The binder covered a mixed surface on a WapI family immunity protein from an unclassified Planococcus, where exposed tryptophans and a methionine-bearing loop lay among acidic side chains, with a valine- and glycine-containing loop to one side. The binder was a 113-residue nanobody (VHH), numbered sequentially along its chain, as was the target. All structures and all changes in binding came from computation, and none was measured.

Target sequence: MKVHILGEQAETQIEVLKRSYPKSVDFWDANWLDTMIIIKIPGYSAHFDAQLRADEFRDFHKQLKEMNKRLKRKVELTSMEGVIDVQGRINLLGRIVWKVETQYPVGTGAVLTFEFDSDQSFVPPLLKELEGVLTNYPVIGTP

Starting nanobody: DVQLQASGGGSVQAGGSLRLSCVASQNLDDFFSLGWYRQVPGSQRERVALIRGSRTAYAGSVEGRFTISRDNAKNSIYLQMNNLKPEDSAVYYCRALDRREYWGQGTQVTVSS

Structure prediction before any mutation:
């Protein structure tokens, strides 16, 4: 299952591969997901494995729905371990600026920070991709 | 240069409690993430508890028994460990992360049956 955060000459792709602990049923272990992060921007590309959480995708999806309804102007996908952080801000004209920061390996490796322009027309396809992820990898349990 | 000083380990009977402390050399708000990890000889270091902003996460094996907390005024991170089991025996390490990771020196926890 893939999600694409797209804009002008830039993409951030997150591919969800599997649950990291498929036998677990508790909120803390069951919601870790093995992912592949792919970045393509002018002059740079990256690809690396990362663990993200199903509840991080759920929270990002909720925020993105609210932004699409003009109820909020900011969305975030923040990883618990800091491997990738994504922030989007939308203006009154429907233009979005995405800020992305990644580090691989976390804590010791290179940090890649970039921004790119997008707009609200890219939001409905991204919402649909996130719904697909959450259908296949629902949040299990409660904290 | 960031320094983390871990303390509070020791020996305890199963069912007992310990509180680990980790003092940072600077303000905890300078870090994205704070956490506790543990390692037994011959194994990889494993996540025990993480805190990022208002979010916390725990290993399933310690859920409901361990609590991570922070005290910004003391630059300190804590791990309250209740109902300890022999399988909790390990060296416990605190970690702070600000794009660079910083590790405490470790503190041994030994739980006897």
């Amino acid at each position: 299952m893939k999600v694409h955060i797209l804009g002008e000459q830039a993409e951030t792709q997150i591919e969800v591969l599997k649950r990291s602990y498929p036998k677990s049923v508790d909120f803390w272990d069951a919601n870790w997901l093995d992912t592949m992060i792919i970045i393509k921007i002018p002059g740079y590309s990256a690809h690396f494995d990362a663990q993200l959480r199903a509840d991080e995708f759920r929270d990002f999806h909720k925020q993105l729905k609210e932004m699409n309804k003009r109820l909020k102007r900011k969305v975030e996908l923040t990883s618990m371990e800091g491997v990738i952080d994504v922030q989007g801000r939308i203006n009154l004209l429907g233009r979005i600026v995405w800020k992305v920061e990644t580090q691989y390996p976390v804590g010791t490796g290179a940090v890649l920070t970039f921004e790119f322009d997008s707009d609200q027309s890219f939001v409905p396809p991204l919402l649909k991709e996130l719904e697909g992820v959450l259908t296949n990898y629902p949040v299990i349990g409660t904290p | 240069d960031v320094q983390l000083q871990a303390s509070g380990g020791g020996s305890v009977q199963a069912g007992g409690s310990l509180r680990l402390s980790c003092v940072a050399s600077q303000n905890l708000d300078d870090f994205f993430s704070l956490g506790w990890y543990r390692q037994v000889p011959g194994s990889q270091r494993e996540r025990v508890a993480l805190i990022r902003g208002s979010r916390t996460a725990y290993a399933g094996s310690v859920e409901g028994r361990f609590t991570i907390s922070r005290d910004n005024a003391k630059n300190s991170i804590y791990l309250q460990m209740n109902n300890l089991k022999p399988e909790d025996s390990a060296v416990y390490y605190c970690r702070a992360l600000d794009r660079r990771e910083y590790w405490g020196q470790g503190t041994q926890v030994t739980v006897s049956s």

In the starting model, the binder's CDR2 lay across target Trp28 and Met80, its framework Arg47 paired with target Glu81, and its CDR3 met the loop from Val106 to Thr108. Each variant was made from the incumbent, the best design up to that point, and compared with it.

## Variant 1

According to the structural model, L50K+R52T in CDR2 greatly decreased binding. Binder Leu50 had rested against target Met80 and Glu81, while Arg52 touched Met80, hydrogen-bonded to the Ser79 backbone and formed a salt bridge with Asp85. The variant could not be placed reliably, so its contacts were unknown. A charge beside Met80 and a threonine too short to reach Asp85 were both plausible causes.

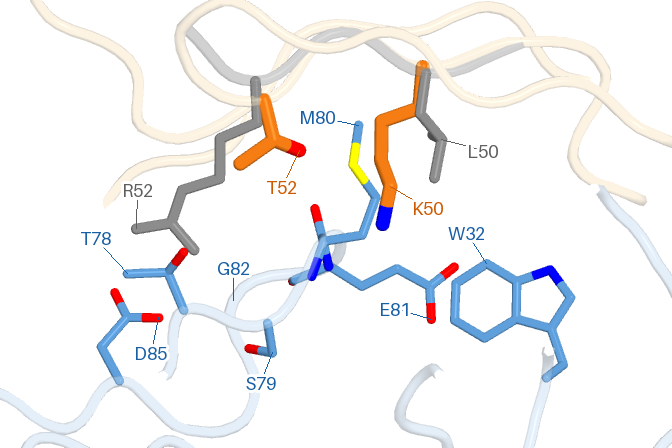
L50K+R52T near target Ser79, Met80, Glu81 and Asp85, with old side chains in gray, new ones in orange and target residues in blue. Here and below, any dashes link polar atoms that lie close in one sampled model; only those that persist from model to model count as bonds in the text.

## Variant 2

A57D in CDR2 was predicted to render the binder far less sticky toward the target. Binder Ala57 had nestled against target Trp28 and Met80. No dependable complex emerged, but aspartate would probably have had to shed water between these nonpolar side chains.

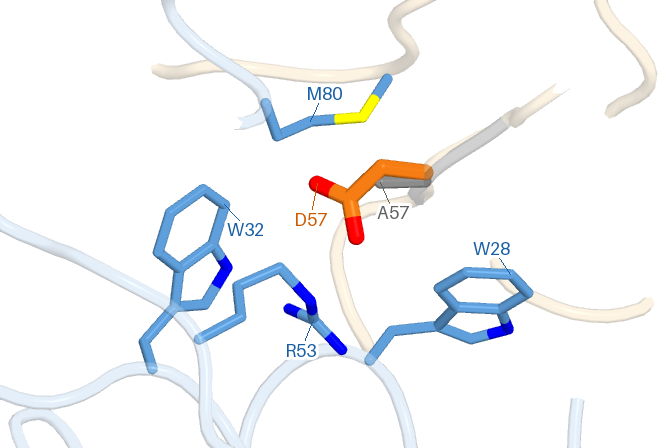
A57D beside target Trp28, Trp32 and Met80.

## Variant 3

R55G, also in CDR2, sharply weakened modelled binding. Binder Arg55 had supplied a salt bridge to target Glu56, hydrogen bonds to the side chain and backbone of Thr78, and packing against Met80. The new arrangement was unresolved, but glycine has no side chain to do this work and may also have loosened the loop.

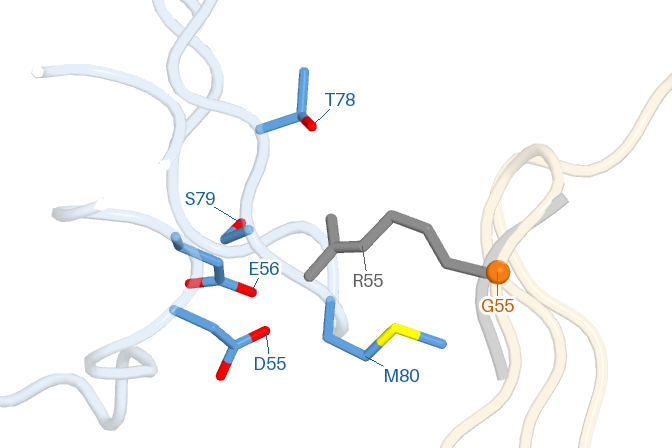
R55G with target Glu56, Thr78 and Met80.

## Variant 4

Set against the incumbent, L97F+E101N in CDR3 proved far inferior in predicted binding. Binder Leu97 had leaned on target Val106, and binder Glu101 had lain along Gly107 and Thr108, with a main-chain hydrogen bond to Gly107. Without a trustworthy model of the complex, the effect of the bulkier ring could not be separated from that of the lost charge.

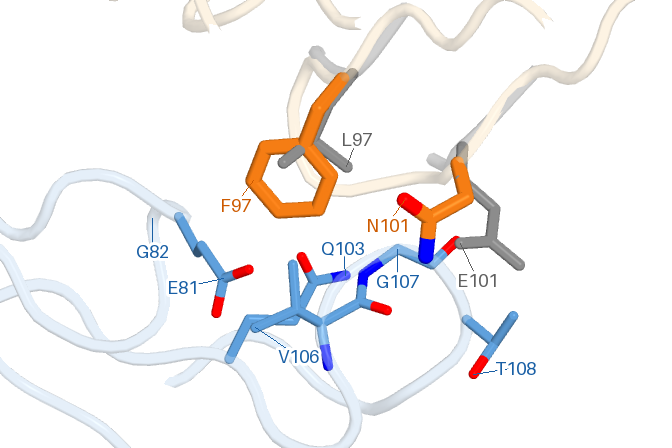
L97F+E101N alongside target Val106, Gly107 and Thr108.

## Variant 5

The I51M+A57E form was expected to grip the target much less tightly, and its position there was uncertain. In CDR2, binder Ile51 had only grazed target Met80, whereas Ala57 sat against Trp28 and Met80. An acid at position 57 was the likelier culprit, given A57D, although I51M may have contributed.

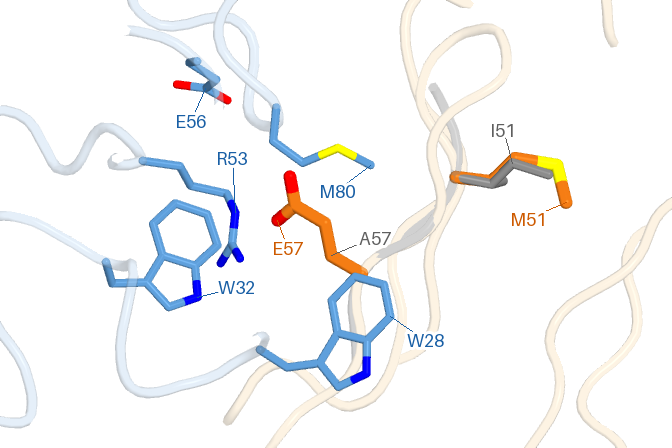
I51M+A57E near target Trp28 and Met80.

## Variant 6

The model indicated that A59Y+R100K greatly decreased binding, and it gave no reliable placement. Binder Ala59 in CDR2 had only brushed target Asp29, as had Arg100 in CDR3 with target Gly107. These marginal contacts did not explain the loss, though tyrosine may have been too large for the space.

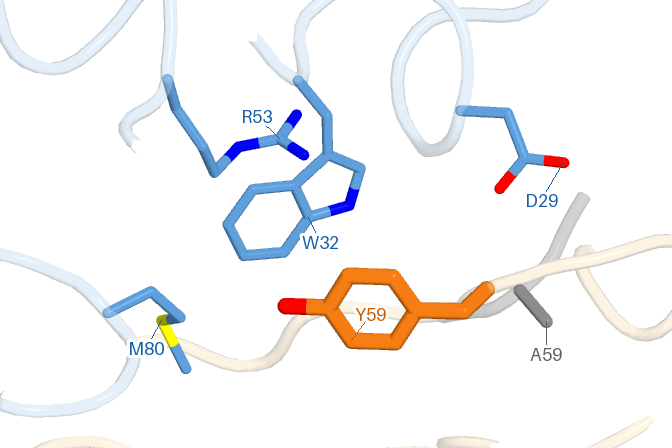
A59Y with target Asp29, Trp32 and Met80.

## Variant 7

R55L+L97V made the binder far less sticky in the prediction, with no settled binding mode. Leucine at CDR2 position 55 could in principle still touch target Met80, but could not replace arginine's polar bonds to Glu56 and Thr78. Valine also shortened the CDR3 side chain facing target Val106. The first explanation agreed with R55G, but neither replacement was isolated.

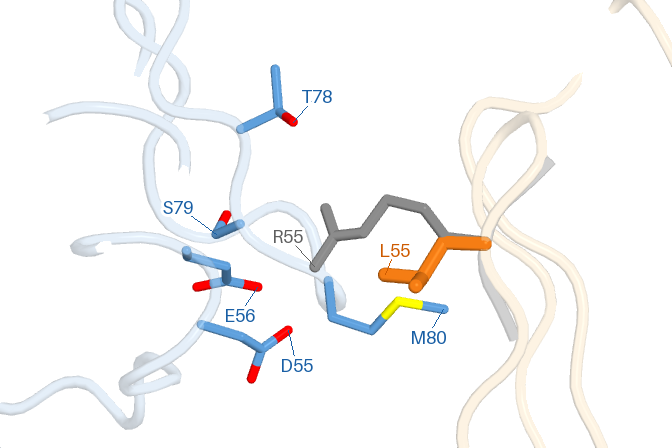
R55L beside target Glu56, Thr78 and Met80.

## Variant 8

R52Y, a CDR2 replacement, markedly weakened computed binding. Binder Arg52 had linked target Ser79, Met80 and Asp85. The variant's contacts could not be established, but a rigid, neutral ring could not reproduce the salt bridge to Asp85 and may have fitted poorly along the loop.

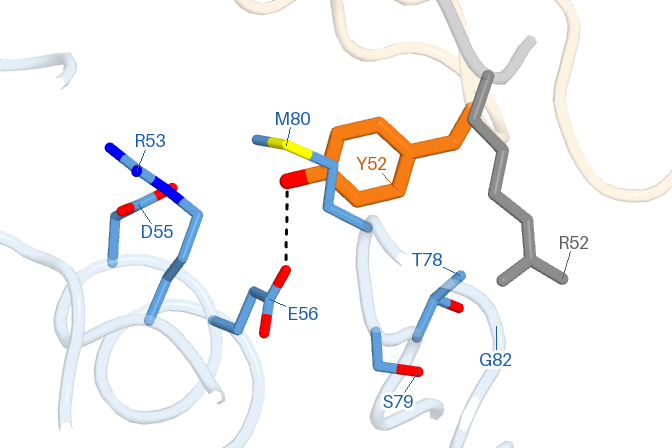
R52Y among target Ser79, Met80 and Gly82.

## Variant 9

Compared with the incumbent, S33N+L97F showed far inferior predicted binding. Binder Ser33 in CDR1 had made only glancing contact with target Met80, while Leu97 in CDR3 rested on Val106. No credible complex was obtained. L97F was shared with variant 4, which raised suspicion without establishing a cause.

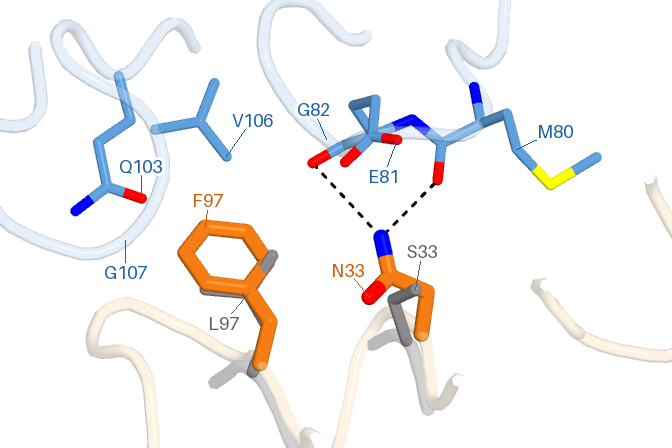
S33N+L97F with target Met80 and Val106.

## Variant 10

The R52K+L97I form was modelled as gripping the target less tightly. Binder Lys52 kept arginine's contacts with target Ser79, Met80 and Asp85, and Ile97 still met Val106. Elsewhere, binder Phe32 gained contact with target Glu101, and binder Leu50 lost contact with Glu81. Conserving chemical character thus preserved the binding mode, and the contacts did not clearly explain the decline.

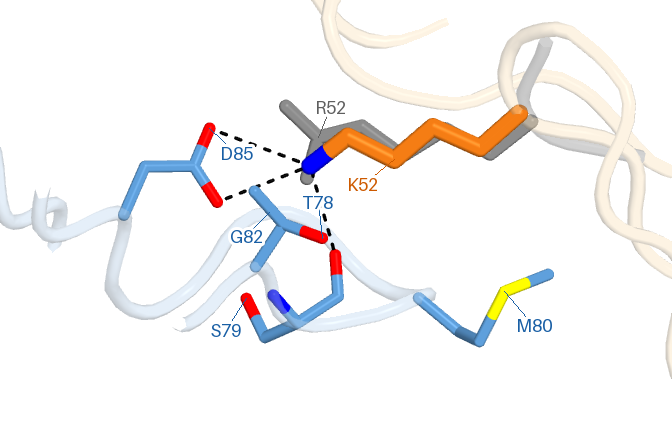
R52K near target Ser79, Met80 and Asp85.

## Variant 11

According to the model, L97F by itself greatly decreased binding and left the complex ill-defined. The CDR3 leucine had fitted against target Val106, where a broad aromatic ring was presumably hard to accommodate. This replacement alone could have accounted for variants 4 and 9, which therefore said little about E101N or S33N.

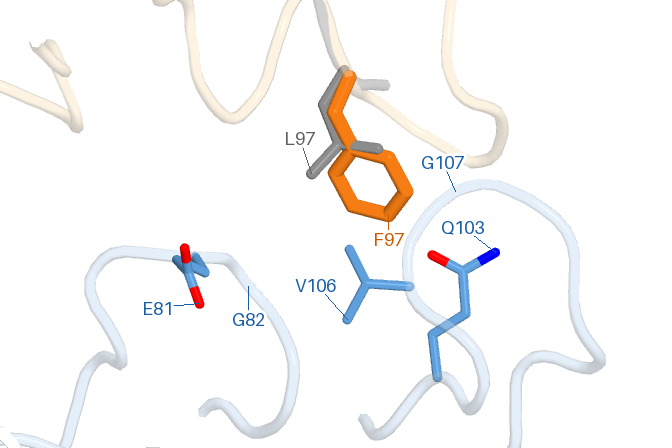
L97F beside target Gln103, Val106 and Gly107.

## Variant 12

R52P was predicted to leave the binder far less sticky, and it could not be positioned with confidence. Proline lacked the reach and charge with which binder Arg52 had engaged target Ser79 and Asp85, and may have distorted CDR2. Among the residues tried here, only lysine had retained the interface, suggesting a need for a long, positive side chain.

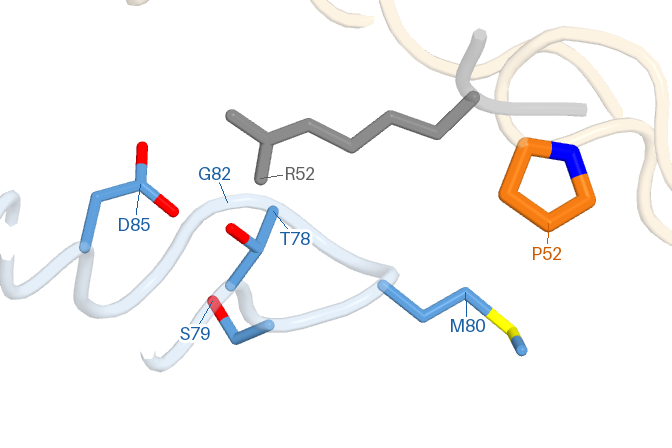
R52P with target Ser79, Met80 and Asp85.

## Variant 13

E101T in the binder's CDR3 strongly weakened predicted binding, and no reliable structure resulted. The glutamate had lain against target Gly107 and Thr108. Its hydrogen bond to Gly107 used backbone atoms that threonine also has, so the shorter, branched side chain may instead have altered the packing or the loop's shape.

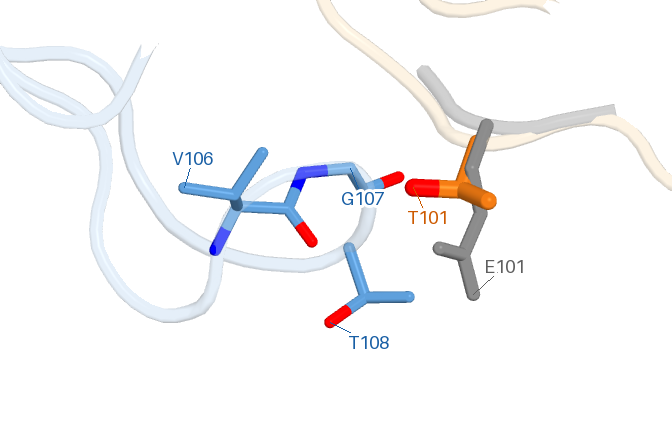
E101T alongside target Val106, Gly107 and Thr108.

## Variant 14

Against the incumbent, S33D in CDR1 was far inferior in computed binding, with an uncertain placement. Binder Ser33 had scarcely reached target Met80, so little direct contact was at stake. More plausibly, the added negative charge was unwelcome near target Glu81 and the loop's backbone carbonyls.

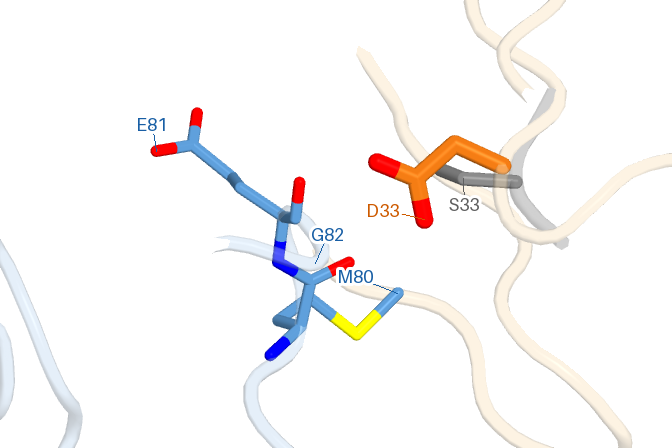
S33D near target Met80, Glu81 and Gly82.

## Variant 15

The R100S form was expected to grip the target less tightly. At this CDR3 position, arginine and serine alike only skimmed target Gly107, so the contacts offered no explanation. Removing a positive charge may have reduced attraction to the acidic surface.

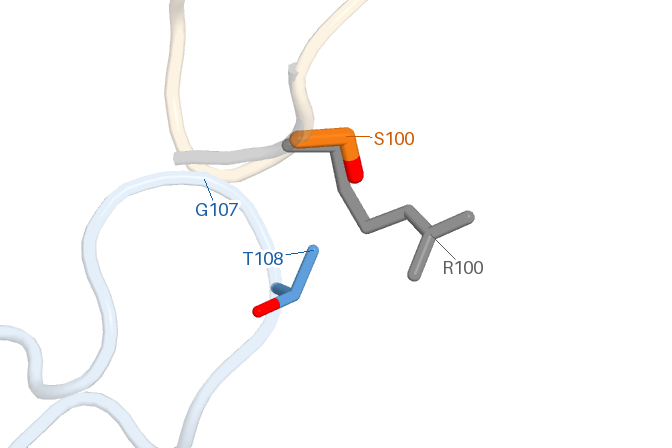
R100S with target Gly107 and Thr108.

## Variant 16

According to the structural model, D98N in CDR3 increased binding. Binder Asp98 had no persistent contact with the target, and Asn98 touched Gln103 only lightly. The gain may have come from removing a negative charge near an acidic surface while keeping the side chain's shape. This variant became the incumbent.

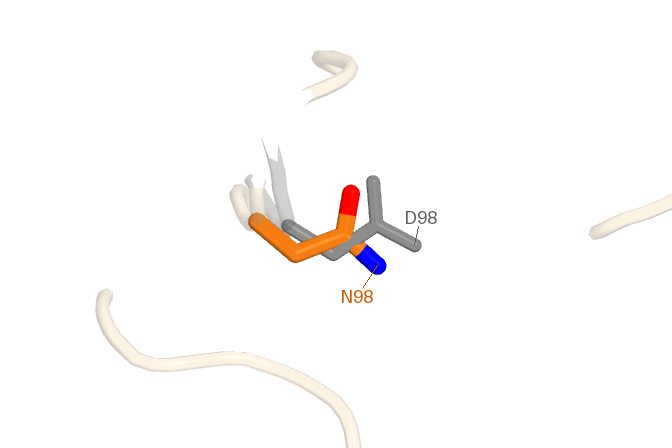
D98N, with no target residue close enough to be drawn.

## Variant 17

F32I+S33N in CDR1 was predicted to render the binder stickier toward the target. Binder Phe32 had pressed against target Gly82, whereas Ile32 just brushed Gly82 and Gln103. Asn33 turned serine's faint contact with Met80 into a hydrogen bond to that residue's backbone. Binder Arg52 also gained packing on target Thr78, while Arg47 lost its hydrogen bond to Tyr21 and Leu50 its contact with Glu81.

Asparagine's amide can donate a hydrogen bond without adding charge, which may explain the contrast with S33D, but the gain could be credited only to the pair. Both replacements joined D98N in the new incumbent.

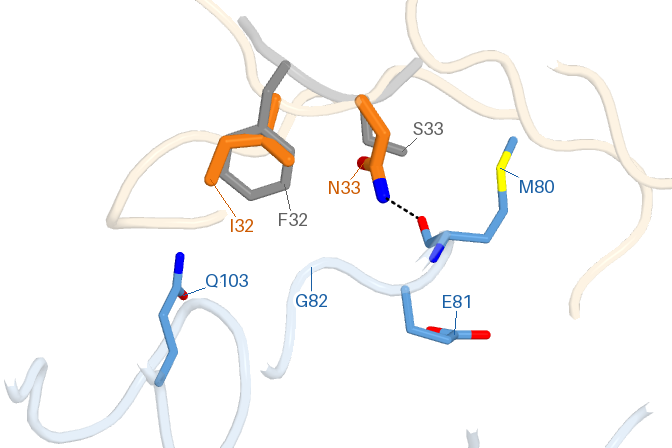
F32I+S33N beside target Met80, Gly82 and Gln103.

## Variant 18

A57D+L97F, spanning CDR2 and CDR3, severely weakened modelled binding and gave no dependable complex. In the incumbent, binder Ala57 lay against target Trp28, and Leu97 against Val106. Each replacement had been damaging alone, and the improved background did not rescue them together.

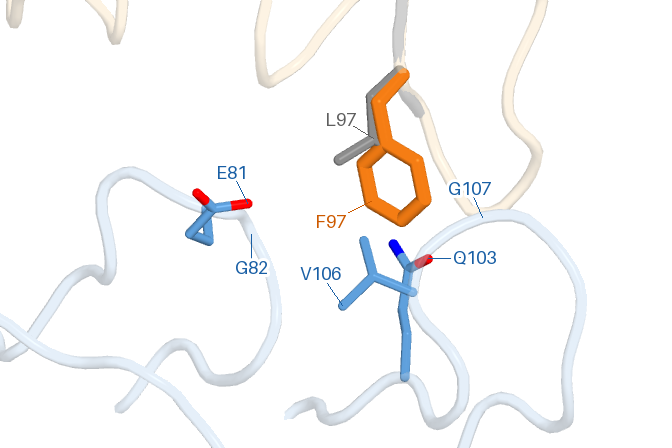
L97F near target Gln103, Val106 and Gly107.

## The resulting design

The best design was variant 17, carrying F32I+S33N+D98N. Its predicted binding was far better than that of the starting nanobody, and its interface was modelled with confidence.

Final nanobody: DVQLQASGGGSVQAGGSLRLSCVASQNLDDFINLGWYRQVPGSQRERVALIRGSRTAYAGSVEGRFTISRDNAKNSIYLQMNNLKPEDSAVYYCRALNRREYWGQGTQVTVSS

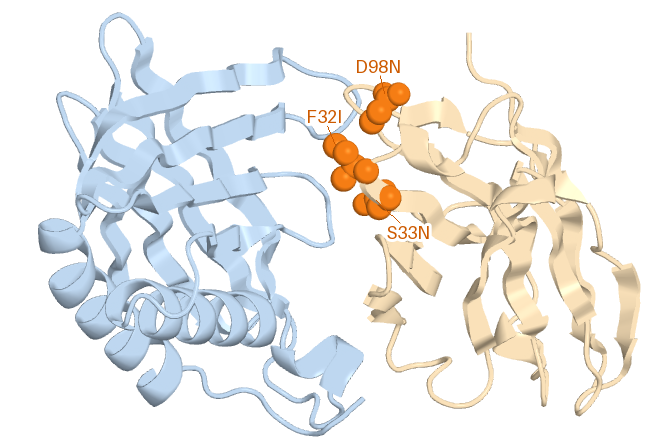
The final complex, with the target in pale blue, the binder in pale orange and side chains that differ from the start as orange spheres.

The predictions favored a binder that surrounded the target's Met80 loop and answered the neighboring acids with long, positive side chains. Binder Arg52 paired with target Asp85 and Arg55 with Glu56, and both also packed against Met80 and bonded to the nearby backbone. Binder Leu50 added nonpolar contact with Met80, and Asn33, introduced alongside Ile32, bonded to its main chain. The salt bridges from binder Arg47 to target Glu81 and from Arg99 to target Glu101 persisted but were never tested by replacement.

At target Trp28, the favored arrangement was a small, nonpolar binder Ala57, accompanied by Tyr58 and Glu63, although Glu63 lay close to the like charge of target Asp26. In CDR3, the models preferred the aliphatic Leu97 against target Val106, a neutral Asn98 whose backbone finally bonded to target Gln103, arginine at position 100, and the binder's Glu101 along target Gly107 and Thr108. They disfavored neutral replacements for Arg52, Arg55 and Arg100, an acid at position 33, 57 or 98, phenylalanine at 97 and threonine at 101.